The target was the transcription regulator PadR N-terminal domain-containing protein from Thermofilaceae.

Target sequence: METRALTRLKRKTRVEILWLYISSILSEGNSYAYDISRKINERYGFNPGRVLPYVVLGKMESEGLVRSYYAERRKYYALTDKGRQTYCLALEMLRELLQKLPETPCRESASDPKPA

Starting minibinder: SKEERRKVKKLFKKLMKDVKEAFKRLRRLFRKGKISEEEFEMLYDFIKYLRKSLKRNYKEGSSLEIFENFAEFIKKLLKELQ

Predicted complex (target, then binder):
């Protein structure tokens, strides 16, 4: 049975940071909202929903992280240079957070595989 | 100008109606199983924020252009909620 804390963590690290997953997908090629949603489900194991990706993409565009254009009756999105830079900075922030959290309670060993 | 404020008032009233419609469509999608509980909760909170933002901008006397931007976004949102 999953604890309430883990349930909250899942929400905070899935739909609430959906822009991060969208950026990951777009870094590999331009796409449209439905295709992005499908790839997130396949690659990251959660369904972002039907409408929420559209809303988040709109916010990202207003912030200059993506740009859109129409092709073959679909609205495609492309990651901008600002979007790529923001994505990389976010990854660094997450990496640093994880490095600061000790794994000692999860193991019996005193050794940590990460260098000091 | 007085003409601009009259246009804003009319557009604001229309947009408030559109926000009510957005909530209605969102609830319908959820009832029909078209969206998950997580997506429903996130979108519900977003539409509430959108409503608050619309009211704040009207109270503060924001320009017609601001309300035209709201209108464009809300029109597209309603289409996605069909």
């Amino acid at each position: 049975m999953e604890t309430r804390a883990l349930t909250r963590l899942k929400r905070k690290t899935r739909v609430e940071i959906l822009w991060l997953y969208i950026s990951s997908i777009l870094s590999e090629g331009n796409s449209y909202a439905y295709d992005i949603s499908r790839k997130i489900n396949e690659r990251y194991g959660f369904n972002p929903g039907r409408v929420l990706p559209y809303v988040v993409l709109g916010k990202m565009e207003s912030e200059g992280l993506v740009r859109s254009y129409y092709a073959e009756r679909r609205k495609y999105y492309a990651l901008t240079d600002k979007g790529r830079q923001t994505y990389c900075l976010a990854l660094e922030m997450l990496r640093e957070l994880l490095q600061k959290l000790p794994e000692t309670p999860c193991r019996e060993s005193a050794s940590d595989p990460k260098p000091a | 100008s007085k003409e601009e404020r009259r246009k804003v008032k009319k557009l604001f009233k229309k947009l408030m109606k559109d926000v009510k419609e957005a909530f209605k469509r969102l609830r319908r999608l959820f009832r029909k199983g078209k969206i998950s509980e997580e997506e429903f909760e996130m979108l519900y909170d977003f539409i509430k924020y959108l409503r608050k933002s619309l009211k704040r901008n009207y109270k503060e006397g924001s320009s017609l252009e601001i309300f035209e931007n709201f209108a464009e976004f809300i029109k597209k949102l309603l289409k996605e909620l069909q």

Every structure and outcome here was computed, and no binding was measured.

## Candidate 1

Changing the binder's Leu29 to Ile and Lys76 to Glu had a negative predicted effect, so the starting design remained the reference, the best design so far. One substitution reshaped a hydrophobic side chain in helix 1, and the other reversed a charge in helix 3. Neither design could be placed reliably on the target, so contacts offered no explanation.

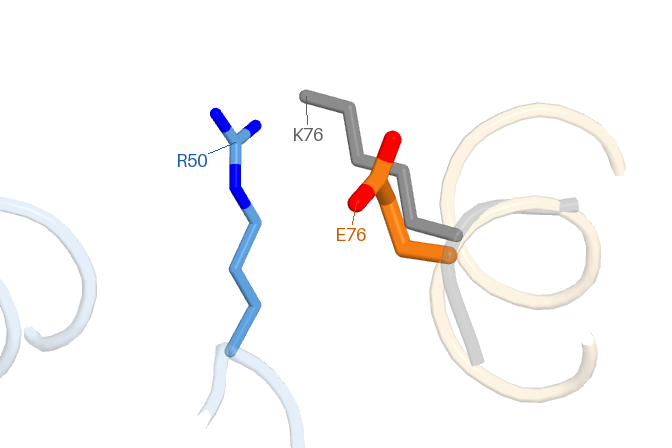
Lys76 to Glu near target Arg50, with the old binder overlaid on the new pose (old side chain gray, new orange, target residues blue). The close-ups each come from a single predicted structure, whose polar contacts are dashed; the description keeps to bonds found in a majority of the models.

## Candidate 2

Glu41 to Pro and Phe46 to Pro, both in binder helix 2, scored below the reference. The pose remained uncertain. Proline cannot donate a backbone hydrogen bond, so two of them may have disrupted the helix.

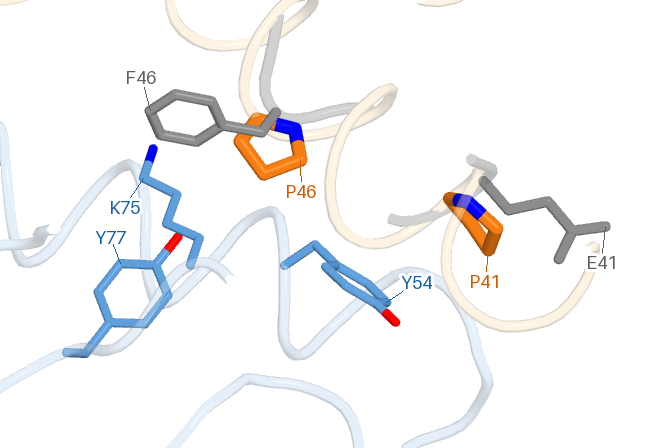
Glu41 to Pro and Phe46 to Pro with target Tyr54, Lys75 and Tyr77, the old binder overlaid on the new pose.

## Candidate 3

Leu77 to Tyr in binder helix 3, with Gln82 to Ile at the chain's end, was computed to be unfavorable. Adding an aromatic ring and a hydrophobic tip yielded no dependable pose, leaving the cause unclear.

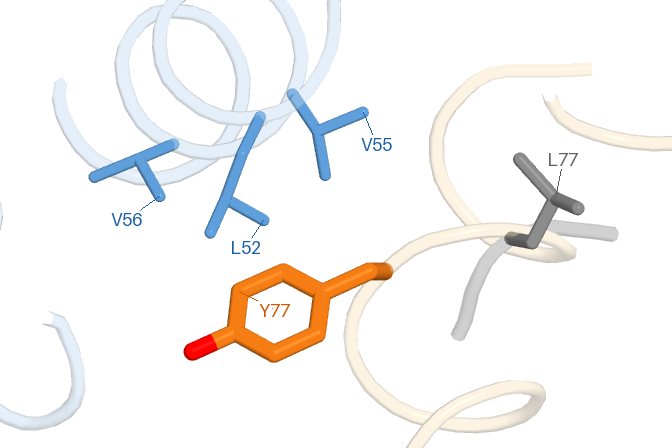
Leu77 to Tyr with target Leu52, Val55 and Val56, the old binder overlaid on the new pose.

## Candidate 4

The predicted effect of Glu41 to Arg and Phe46 to Val was negative. These reversed a charge and removed a ring in binder helix 2, but the placement was again too uncertain to interpret.

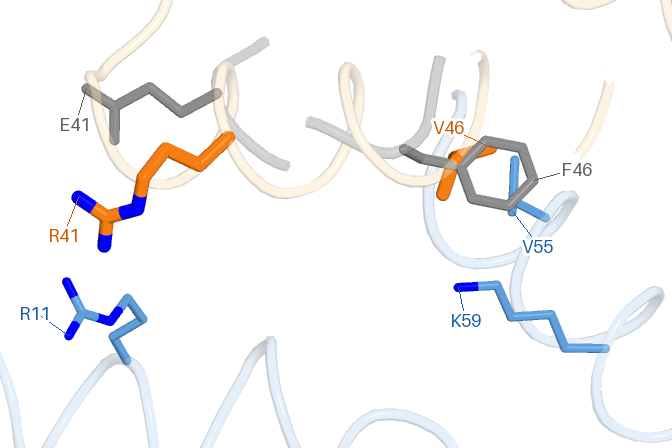
Glu41 to Arg and Phe46 to Val with target Arg11, Val55 and Lys59.

## Candidate 5

With Phe73 to Ile and Glu80 to Leu in helix 3, the binder scored above the reference and replaced it. A credible pose emerged, in which Leu80 rested against target Val51 and Tyr54 while Ile73 made no consistent contact. Leucine plausibly suited that nonpolar patch better than a charged glutamate, although the substitutions were not tested separately.

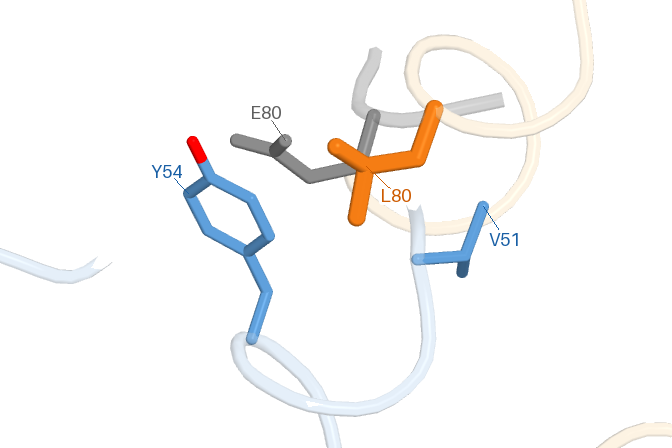
Glu80 to Leu with target Val51 and Tyr54.

## Candidate 6

Met16 to Lys in binder helix 1 and Glu41 to Lys in helix 2 were computed to be favorable, and both were kept. Position 16 had no stable target contact before or after. Glu41 had formed a salt bridge with target Arg11, whereas Lys41 found no partner. The contacts did not explain the gain.

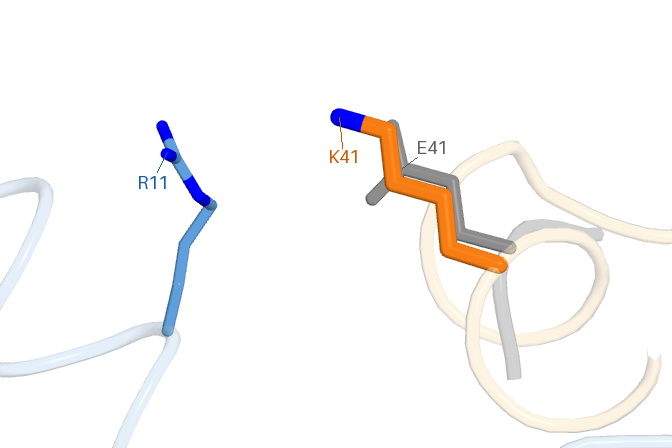
Glu41 to Lys with target Arg11.

## Candidate 7

Leu43 to Ile in binder helix 2, together with Ile73 back to Phe, had a positive predicted effect and set a new reference. Ile43 retained contact with target Val51 and Val55 but lost Leu52. The restored Phe73 lay against target Tyr54 and Gly58 and made a backbone hydrogen bond to that tyrosine. Glycine has no side chain, so it may have left room for a broad ring.

Elsewhere, binder Glu72 gained a hydrogen bond to target Tyr70, and binder Lys76 reached target Tyr54. The gain came despite binder Glu39 losing its hydrogen bonds to the target backbone and binder Glu38 approaching the like-charged target Glu16.

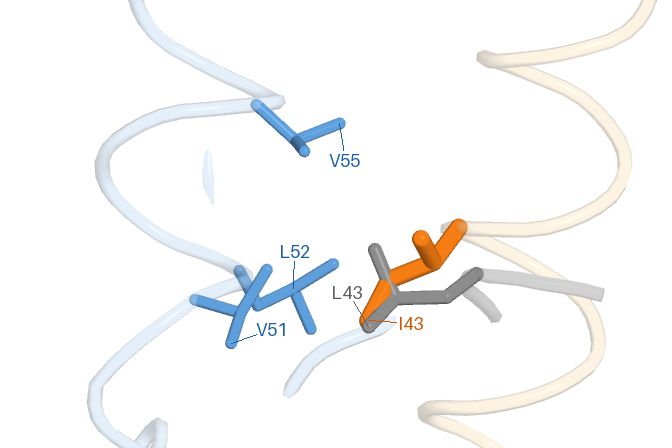
Leu43 to Ile with target Val51, Leu52 and Val55.

## Candidate 8

The binder with Phe46 to Met and Glu72 to Gln scored far below the reference. Phe46 had covered target Val55 and Lys59, but methionine held only Val55, and Gln72 lost the hydrogen bond to target Tyr70. The pose shifted, separating binder Phe73 from target Tyr54. Losing the ring, the charge or both may have loosened the fit.

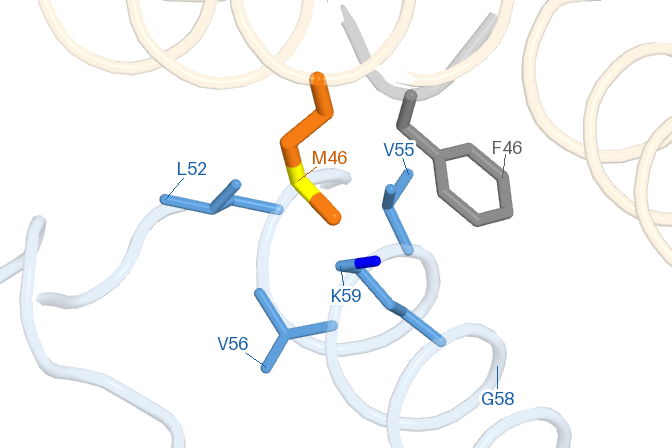
Phe46 to Met with target Val55, Lys59 and their neighbors.

## Candidate 9

Ile35 to Phe in a binder loop and Glu72 to Asp in helix 3 were computed to be favorable and were carried forward. Phe35 reached target Val51, where isoleucine had made no lasting contact. Asp72 kept the hydrogen bond to target Tyr70, packed against it and added a salt bridge with target Lys75. The shorter acid may have positioned its charge better, though the new ring could also have contributed.

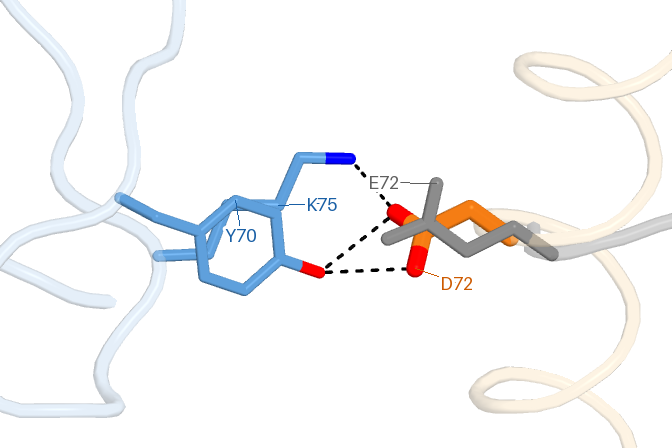
Glu72 to Asp with target Tyr70 and Lys75.

## Candidate 10

For Glu38 to Tyr and Phe46 to Gln in binder helix 2, the predicted effect was negative. Position 38 traded salt bridges with target Arg11 and Lys12 for packing against target Val15, Glu16 and Leu52. Gln46 still touched target Val55 and Lys59 but lost Gly58, which Phe46 had reached in the reference. A polar amide was probably a poorer cover for this surface.

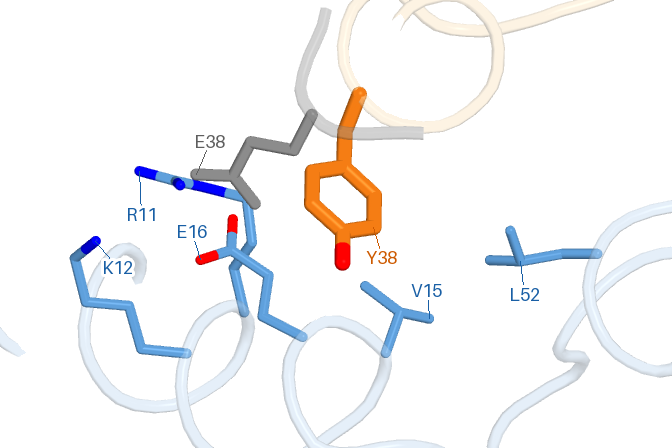
Glu38 to Tyr with target Arg11, Lys12, Val15, Glu16 and Leu52.

## Candidate 11

Asp72 to Glu and Leu80 to Ile were computed to be strongly unfavorable. Binder Glu72 kept its contacts with target Tyr70 but lost the salt bridge to target Lys75. Binder Ile80 held target Val51 and Tyr54 but no longer touched Arg50. Both substitutions preserved chemical class, suggesting that side-chain length or branching mattered here.

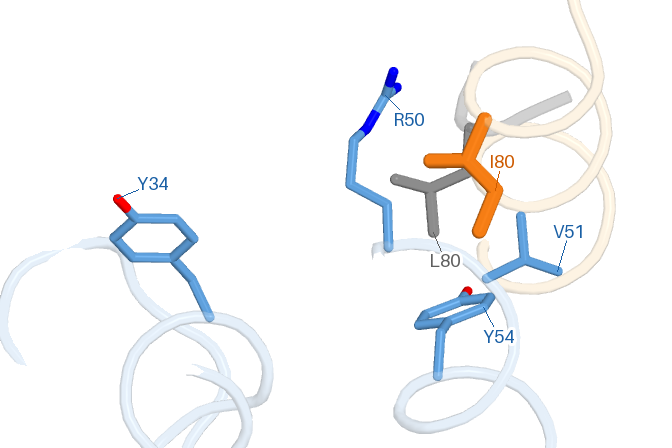
Leu80 to Ile with target Tyr34, Arg50, Val51 and Tyr54.

## Candidate 12

Changing Ile43 to Lys and Leu80 to Glu gave a binder that scored below the reference. Ile43 had sat against target Val51, Leu52 and Val55, and binder Leu80 against target Arg50, Val51 and Tyr54. Neither replacement held a contact, and the binder adopted another pose. Burying charge on a nonpolar surface is costly, which may explain the move.

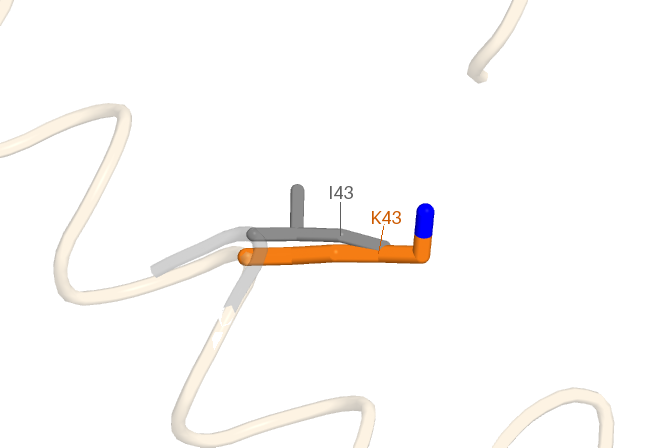
Ile43 to Lys, the old binder overlaid on the new pose, with no target residue near enough to draw.

## Candidate 13

Ile43 to Tyr and Asp72 to Trp had a strongly negative predicted effect. The binder docked differently, with Tyr43 off the hydrophobic patch. Trp72 lay against target Gly58, Lys59 and Ser62, abandoning the aspartate's partners, target Tyr70 and Lys75. One or both rings may have been too bulky for the earlier arrangement.

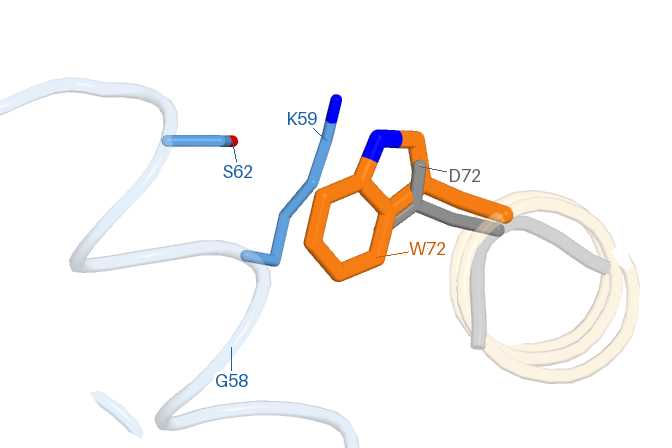
Asp72 to Trp with target Gly58, Lys59 and Ser62, the old binder overlaid on the new pose.

## Candidate 14

In binder helix 2, Phe46 to Thr and Tyr49 to His were computed to be unfavorable. Threonine kept target Val55 but lost Gly58 and Lys59, while histidine only grazed target Ser62, where tyrosine had packed. The smaller side chains apparently lacked the reach to cover this stretch of target helix.

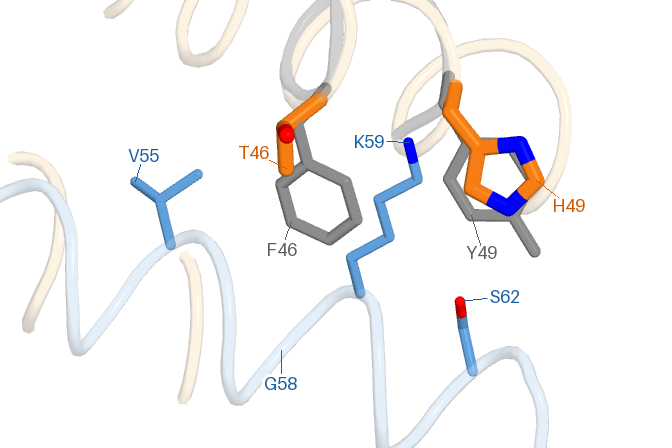
Phe46 to Thr and Tyr49 to His with target Val55, Gly58, Lys59 and Ser62.

## Candidate 15

A binder combining Glu38 to Val, Phe70 to Met and Phe73 to Tyr scored above the reference and took its place. Val38 gave up the salt bridges with target Arg11 and Lys12 and settled against target Glu16, so those bridges appeared dispensable. Position 70, in binder helix 3, made no regular contact in either form.

Tyr73 preserved the phenylalanine's contacts with target Tyr54 and Gly58 and added a hydrogen bond to the backbone of Tyr54, which binder Leu77 now also touched. Closer engagement of that target tyrosine may have helped, but no substitution was isolated.

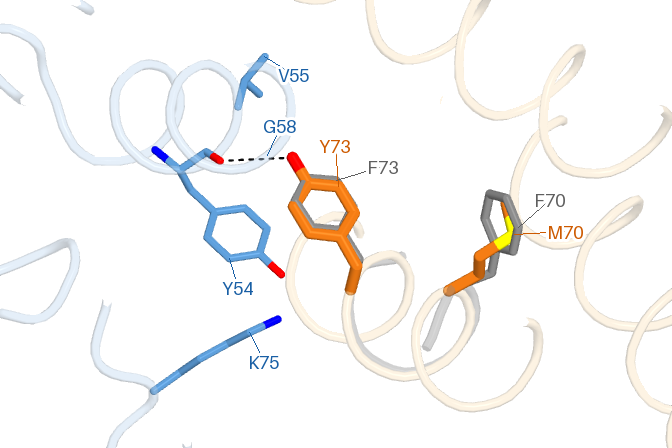
Phe73 to Tyr and Phe70 to Met with target Tyr54, Val55, Gly58 and Lys75.

## Candidate 16

The predicted effect of Leu77 to Val and Leu80 to Val was negative. Both binder leucines had leaned on target Tyr54; now Val77 had no steady partner and Val80 touched target Val51 instead. Binder Tyr73 also left target Tyr54, forming hydrogen bonds with target Glu61 and Tyr77. Valine is shorter and less suited to helices, and the new polar contacts apparently did not compensate.

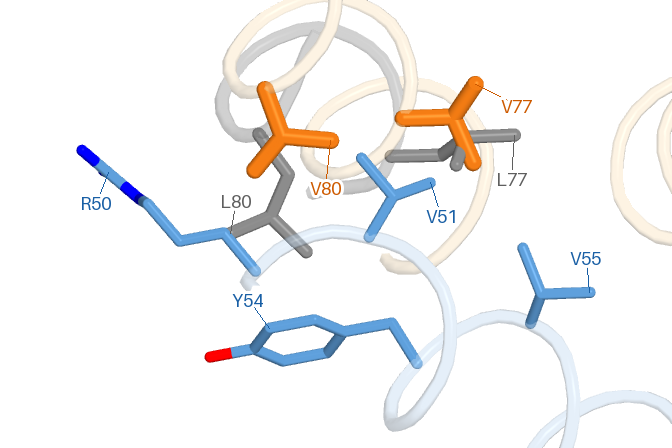
Leu77 to Val and Leu80 to Val with target Arg50, Val51, Tyr54 and Val55.

## Candidate 17

With Phe35 to Leu, Val38 to Ala and Leu81 to Val, the binder scored far below the reference. Leu35 lost the ring's contact with target Val51. Binder Ala38 still touched target Glu16, and Val81, in binder helix 3, still touched target Val51. All three side chains shrank, so thinner packing was a plausible cause, though the blame could not be divided.

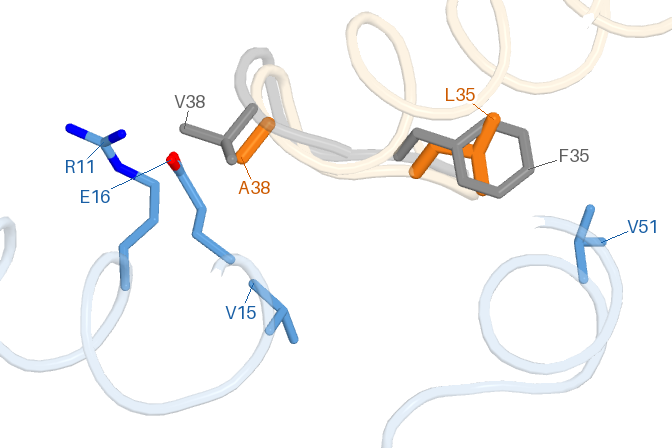
Phe35 to Leu and Val38 to Ala with target Arg11, Val15, Glu16 and Val51.

## The final design

Candidate 15 was the best overall, scoring far above the starting design with a confidently predicted interface.

Final sequence: SKEERRKVKKLFKKLKKDVKEAFKRLRRLFRKGKFSEVEFKMIYDFIKYLRKSLKRNYKEGSSLEIFENMADYIKKLLKLLQ

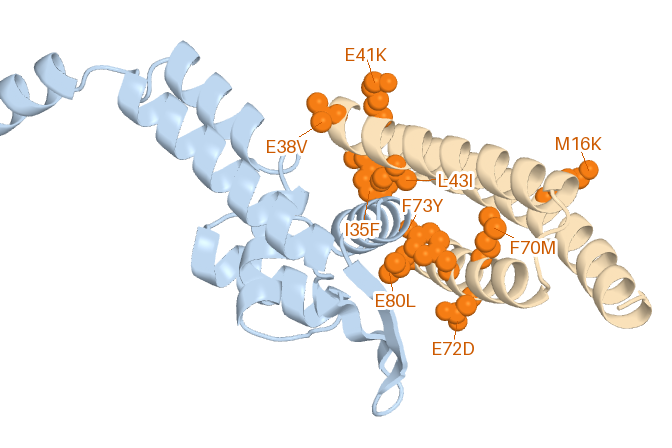
The final complex, with the target pale blue, the binder pale orange and side chains that differ from the start as orange spheres.

## What the predictions favored

The predictions favored hydrophobic and aromatic side chains along the target helix from Val51 to Ser62. From binder helix 2, Ile43 covered target Val51, Leu52 and Val55; Phe46 spanned target Val55, Gly58 and Lys59; and Tyr49 reached target Ser62. Binder Phe35 and Leu81 added packing on target Val51, while binder Val38 and Met42 met the target loop at Glu16 and Val15.

In binder helix 3, the preferred arrangement surrounded target Tyr54 with an aromatic ring at 73, lysine at 76 and leucines at 77 and 80. A short acid, binder Asp72, supplied the polar link to target Tyr70 and Lys75.

Because substitutions were always combined, the cautions are inferences. On the binder, the predictions argued against prolines in helix 2, charges at 43 and 80, bulky rings at 43 and 72, replacing Phe46, lengthening or neutralizing the acid at 72, and shrinking the side chains that covered target Val51 and Tyr54.